Scientist: The target is the Staphylococcus release factor glutamine methyltransferase: MNYNQWIKDAKQKMAAQGYEENAVEWLVMDLCQWSRTQMILNEKDVLSQDRLKQLEQGLSLLLKGMPVQYVVEQAHFYGRIFKVNPNVLIPRPETEEVVHYFLNQIKPNMTVADVGVGSGIIAVTLKAEMNELIVYGSDISKPALSVAQKNAKKHNCEIHFMEGDALKPYIERGIQLEGLISNPPYISKDEVNVMGKDVLEFEPHLALFAEEQGYQVYKALIRDLPSVMCDGAPVVFEIGYQQGEFLTQLMQSWFPHIKTQVINDINGQPRIFTFNWHKI

The starting minibinder is: DRELDRFRRSREYREVFFRFLREMRDIREDNPDASDEELYELGKDAFERVIREFLRENGGDGRYDDRLYDLFMRVEDELIDRALRYLYDRRNR

Folding the sequences together gives this model.
Amino acid sequence: MNYNQWIKDAKQKMAAQGYEENAVEWLVMDLCQWSRTQMILNEKDVLSQDRLKQLEQGLSLLLKGMPVQYVVEQAHFYGRIFKVNPNVLIPRPETEEVVHYFLNQIKPNMTVADVGVGSGIIAVTLKAEMNELIVYGSDISKPALSVAQKNAKKHNCEIHFMEGDALKPYIERGIQLEGLISNPPYISKDEVNVMGKDVLEFEPHLALFAEEQGYQVYKALIRDLPSVMCDGAPVVFEIGYQQGEFLTQLMQSWFPHIKTQVINDINGQPRIFTFNWHKI
Amino acid sequence: DRELDRFRRSREYREVFFRFLREMRDIREDNPDASDEELYELGKDAFERVIREFLRENGGDGRYDDRLYDLFMRVEDELIDRALRYLYDRRNR
């Protein structure tokens, strides 16, 4: 059996169960460490017994609904490959737009923080794209921090990781920030019925859900901004598509002197909540 | 290749990729029954269109534009795959 025949047969099995067929090609590409061009060039090669066993095991997990990223233990983000496991959220494509926006708001040698670092995709991308940054990354999950540390090492990025909730570790250490980015858990438990079964079954609920209708972590971050933010420093939050209005009103109530902005993603959905911090 | 690595960190690379992603989203919506191979080929056509439009809007002289076009064509497959993985992620967040 060659790769082309195996891929064709596996895609038919996925389609018969209503799963995405493209995951089969990504399974092959990721396990073999092939580009698409290399997969095509090798399509007539005979599968070794070991490779066939590996692919069959991967396919059986895909047929149970496991996301391909957890099957192969890696995810693509911002043109790089990151290690992932069920202790961290699988990187979302829209988060790339949030990182891209933030990179345009900061300059070399700034001290910046990624709060809720997860797998490290934001912190590592910031450091890799702008090596002169001083990058902090924090998370309440020790297992998530372990994944983030491995990714920082993999990409040769020096990042200062800290365990802690919201801005507490920065306050405790007297760290002042020239930029803040966060993709916190923001899904309300009331939204469970509109989520994919694979997300609910396989991804960590700590990384998905927040109390207070999804706003608890945003409120905690915003409350403590005066303690850690330098004057003029950009703050960038990823948000759910319905959250911009509430956060705008919250900022108007707590810090009426600060002008906020909601920016849509490529799909036209509200995604970025942002402002420049000003003490007065 | 160090040149390609510098290019992957460039503003031009990022901006073209996000424009291309917008085009691919429209292509997928307009072609809901397209096979993976069909979407990939439509992706090649769209990528070349996006590069030419970007250069028309932001280009300098012809030699700079030719060099930049060549760099994009060397990363074409990787950017199409990035876009396809992005668009097939069903967690529309």

Where do they meet?

Colleague: All structures and binding effects here are computed predictions, not experimental findings. Binder helix 2 lies against target Y78, E96, E97, H100 and I266, and helix 3 meets target N22 and R36. Helix 4 runs past target W26, D30, H76 and P93, leading into a tail near target R92.

Scientist: How does the binder mutant R93→K stack up against the starting design?

Colleague: Roughly level in predicted binding. The tail arginine only grazes target E94 and M195. Lysine rests against target L89 and Y186 and hydrogen-bonds to N183, Y186 and the P184 backbone. The contacts don't explain why that brings no gain.

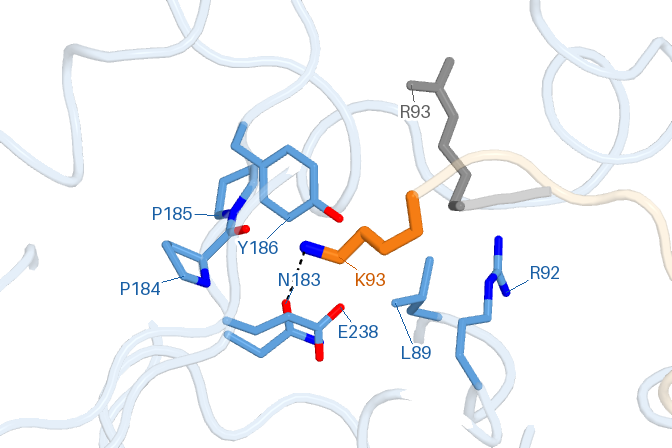
R93→K near target L89, N183, P184 and Y186, with the old side chain gray, the new one orange and target residues blue. These views use one predicted model apiece and draw its polar contacts as dashes; a bond that most other predictions lack is treated as absent in the text.

Scientist: Should I expect R90→L to leave binding intact, or change it?

Colleague: Leave it intact, by prediction. This tail arginine has no lasting target contact, while leucine leans on target P93 and E94. Other contacts shift too, with no net benefit.

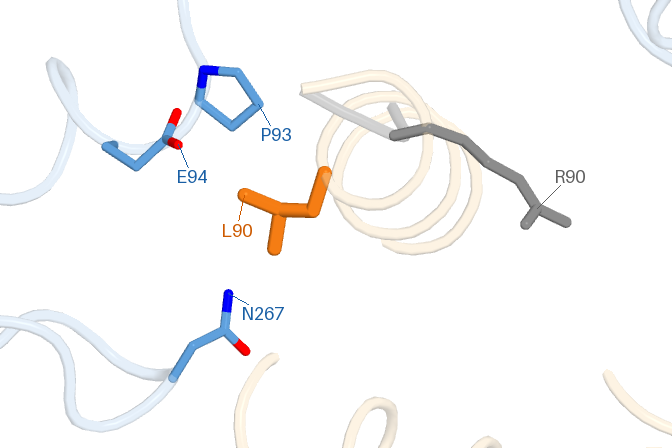
R90→L with target P93, E94 and N267.

Scientist: How would you characterise the impact of N92→D on the bound state?

Colleague: Its modelled stability is about the same. Asparagine has no settled partner and aspartate merely brushes target R92, probably too loosely for the opposite charges to matter.

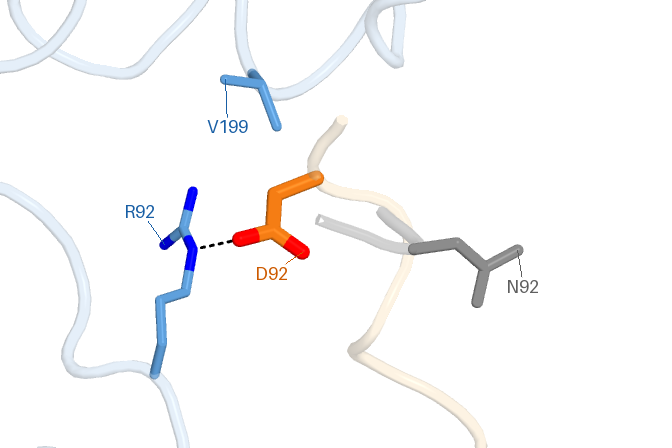
N92→D with target R92 and V199.

Scientist: What does R93→S do to binding strength?

Colleague: Predicted strength is unaffected. Serine gives up arginine's glancing contacts with target E94 and M195. With lysine also neutral, this terminal position seems to contribute little.

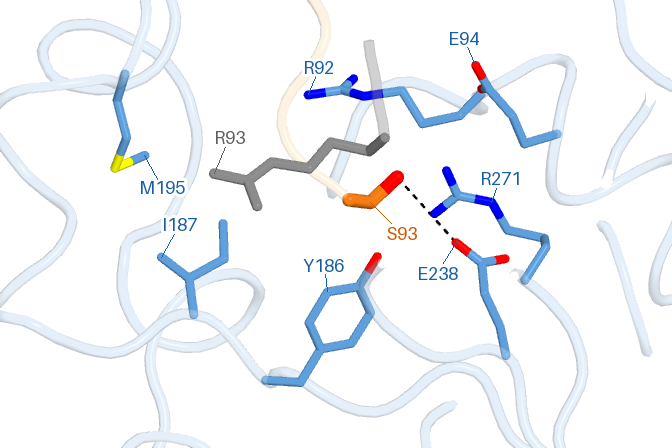
R93→S near target R92, E94 and M195.

Scientist: How's binding affected by Y40→F?

Colleague: It isn't, really, in the predictions. Either ring on helix 3 lies against target R36, so the hydroxyl looks dispensable.

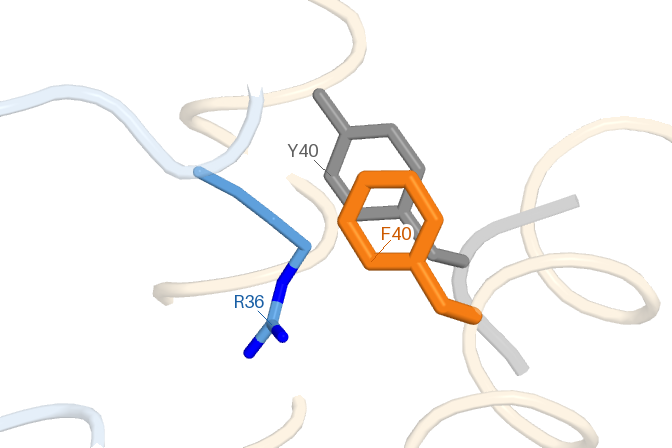
Y40→F beside target R36.

Scientist: How does R25→Q compare with the running best?

Colleague: About even, as modelled. On helix 2, glutamine loses arginine's close fit against target N267 but keeps a hydrogen bond to it, which may be enough.

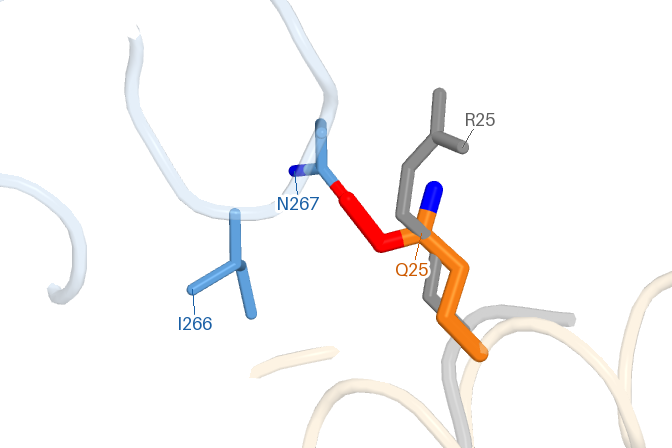
R25→Q with target I266 and N267.

Scientist: Should I expect L21→M to change binding?

Colleague: No, it is predicted to stay intact. Leucine and methionine both give helix 2 a hydrophobic contact with target I266. The starting design remains the running best.

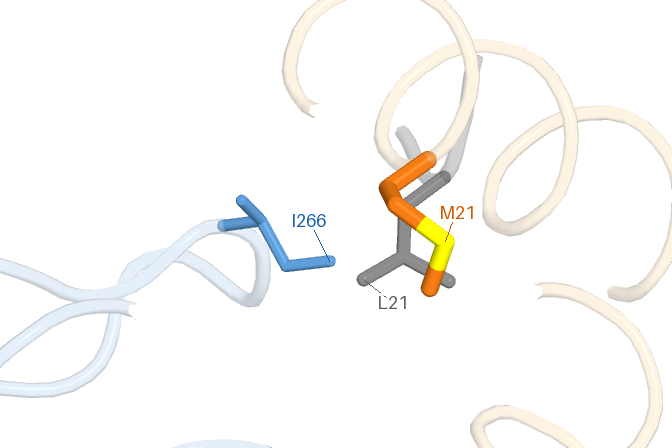
L21→M beside target I266.

Scientist: What is the impact of Y88→W on the bound state?

Colleague: It is predicted to be greatly stabilised. Tyrosine on helix 4 sits against target N22 and W26; tryptophan keeps both and also reaches A23 and V68. Its larger ring probably fills this hydrophobic patch more completely. Elsewhere, binder D36 gains a salt bridge to target R36, and binder Y86 settles against target E97. This mutant becomes the running best.

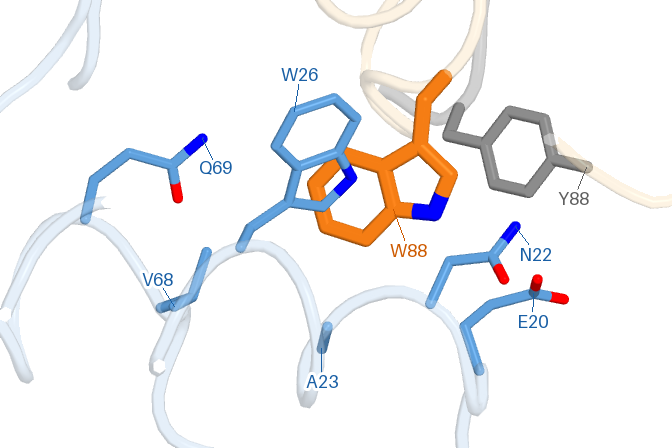
Y88→W among target N22, A23, W26 and V68.

Scientist: With W88 in place, what does R25→L do to binding strength?

Colleague: Predicted strength decreases. In the running best, arginine lies against target I266 and hydrogen-bonds to its backbone. Leucine keeps only the nonpolar contact, and binder Y86 loses its packing against target E96 and E97. Since glutamine is tolerated in the starting design, a hydrogen-bonding side chain seems useful here. R25 stays.

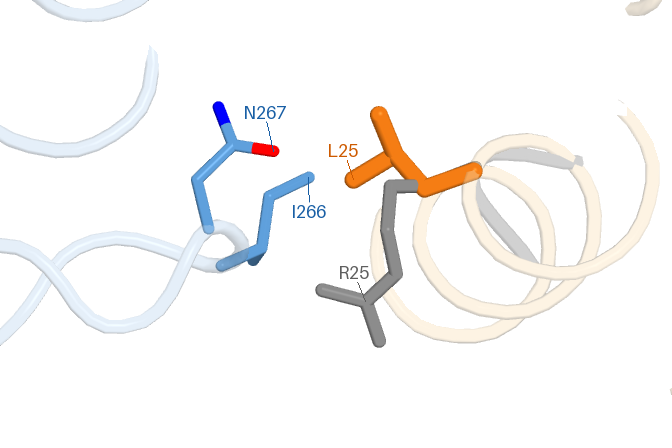
R25→L with target I266 and N267.

Scientist: How's binding affected by R22→K?

Colleague: Hardly at all, as computed. Both helix 2 side chains rest on target I266, presumably through their similar hydrocarbon stems.

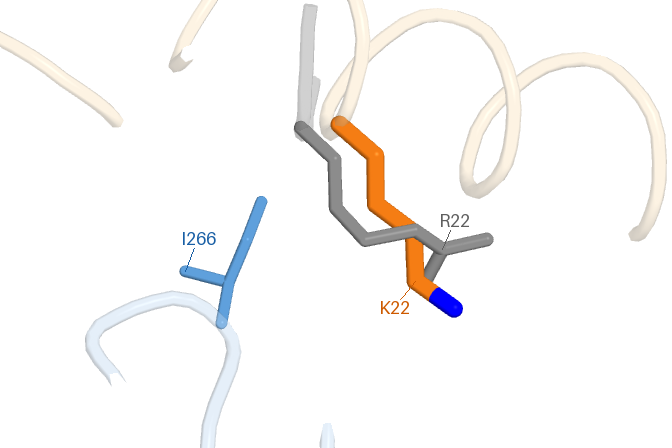
R22→K beside target I266.

Scientist: How does F18→Y stack up against the running best?

Colleague: Far behind it in predicted binding. Phenylalanine on helix 2 nestles among target Y78, E96, E97 and H100, whereas tyrosine retains only H100. Binder D36 also loses its salt bridge to target R36, and binder Y40 a hydrogen bond to target T37. The site may lack room for the hydroxyl, forcing the binder to shift. F18 stays.

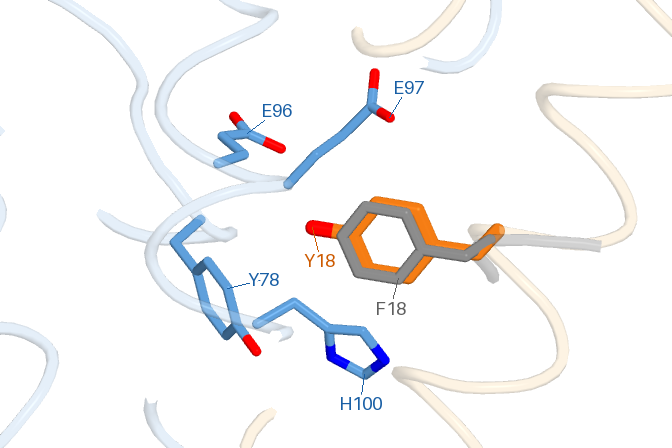
F18→Y among target Y78, E96, E97 and H100.

Scientist: Would Y86→T leave binding intact, or change it?

Colleague: The prediction leaves it intact. Tyrosine on helix 4 contacts target P93, E96, E97 and I266, hydrogen-bonding to E97 and the P93 backbone. Threonine only skims P93 and E96. The contacts don't explain why so much can go at so little cost.

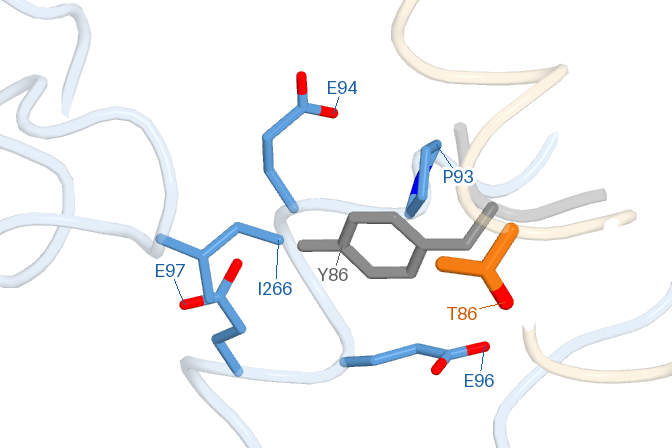
Y86→T with target P93, E96, E97 and I266.

Scientist: How would you describe the bound state after D36→Q?

Colleague: Stabilised, according to the prediction. Aspartate on helix 3 hydrogen-bonds to target N22 and pairs with R36, but sits near the negative E25. Glutamine simply rests against target N22, which binder W88 stops contacting. Removing the charge repulsion plausibly outweighs the lost bonds. Q36 joins W88 in the running best.

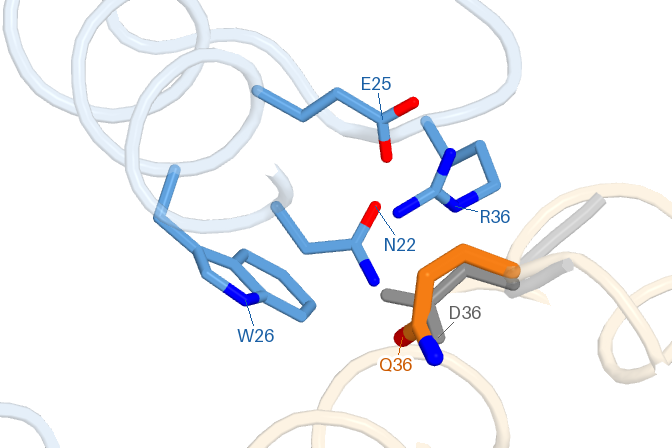
D36→Q with target N22, E25, W26 and R36.

Scientist: What happens to binding strength with D77→E?

Colleague: Computed strength is essentially unaffected. Both acids on helix 4 hydrogen-bond to target T37. The longer glutamate also presses against it, and binder W88 and R91 gain hydrogen bonds, without evident advantage.

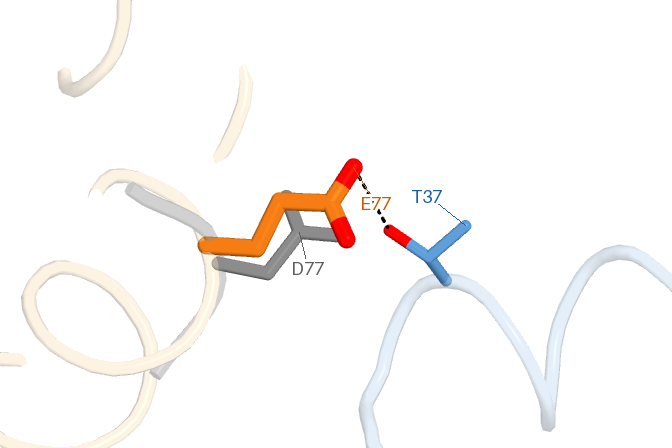
D77→E beside target T37.

Scientist: How's binding affected by E37→D?

Colleague: Very little, as modelled. Glutamate on helix 3 scarcely meets target R36, while aspartate forms a salt bridge with it. Such pairs often gain little when they must compete with water.

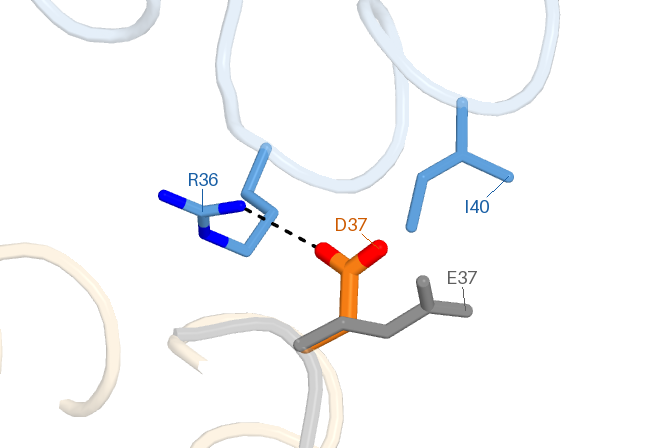
E37→D with target R36 and I40.

Scientist: Where does R85→N stand against the running best?

Colleague: Far behind on predicted binding. Arginine on helix 4 lies along target W26 and H76, hydrogen-bonds to H76 and forms a salt bridge with D30. Asparagine keeps only the W26 contact, probably lacking the reach and charge for the rest. Binder Q36 and Y40 change partners, and binder D77 loses its hydrogen bond to target T37. R85 stays.

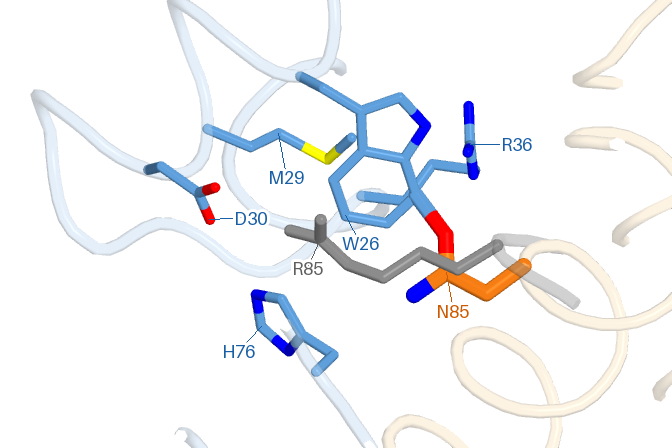
R85→N among target W26, D30 and H76.

Scientist: Should I expect Y40→F to change binding now that W88 and Q36 are present?

Colleague: No, predicted binding again holds. Phenylalanine keeps the contact with target R36 but drops tyrosine's hydrogen bond to target T37, and binder R91 loses a salt bridge to target E203. Neither bond appears essential.

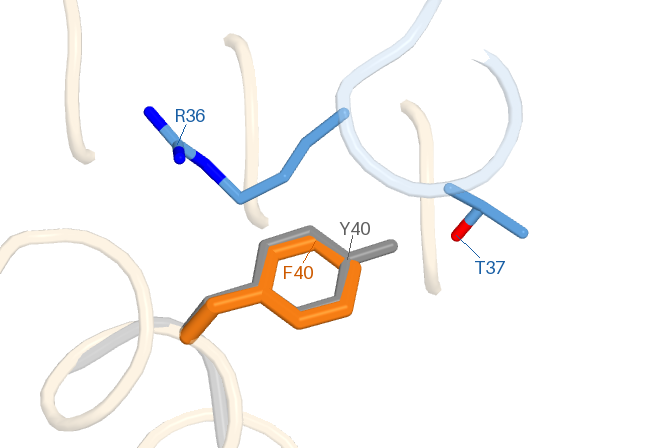
Y40→F with target R36 and T37.

Scientist: Which design is best overall?

Colleague: The one carrying Y88→W and D36→Q, predicted to bind far better than the start, with a confidently modelled interface: DRELDRFRRSREYREVFFRFLREMRDIREDNPDASQEELYELGKDAFERVIREFLRENGGDGRYDDRLYDLFMRVEDELIDRALRYLWDRRNR

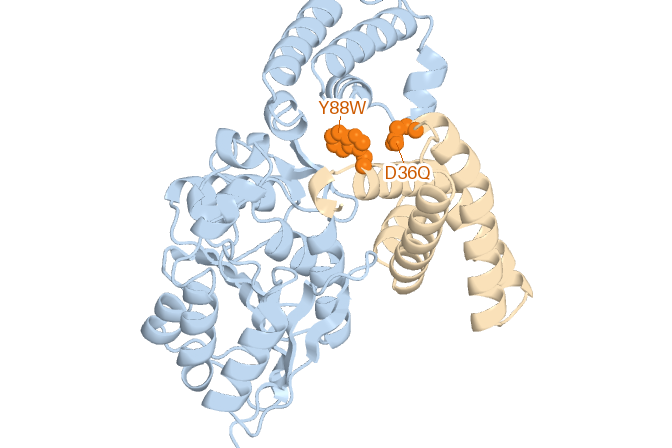
The final complex, with the target pale blue, the binder pale orange and the side chains from D36→Q and Y88→W as orange spheres.

Scientist: So what does this target want from a binder?

Colleague: The predictions favor three anchors: a large aromatic ring at binder position 88, against target A23, W26 and V68; phenylalanine at 18, among target Y78, E96, E97 and H100; and a long, positive arginine at 85, spanning target W26, D30 and H76. They also prefer neutral glutamine at binder position 36, near target E25, and a hydrogen-bond donor at 25, by target I266 and N267.

They argue against adding a hydroxyl at binder position 18, shortening 85 to asparagine, putting leucine at 25 or keeping aspartate at 36. The mutations at 21, 22, 37, 40, 77, 86 and in the tail make little predicted difference, even where they add or remove contacts.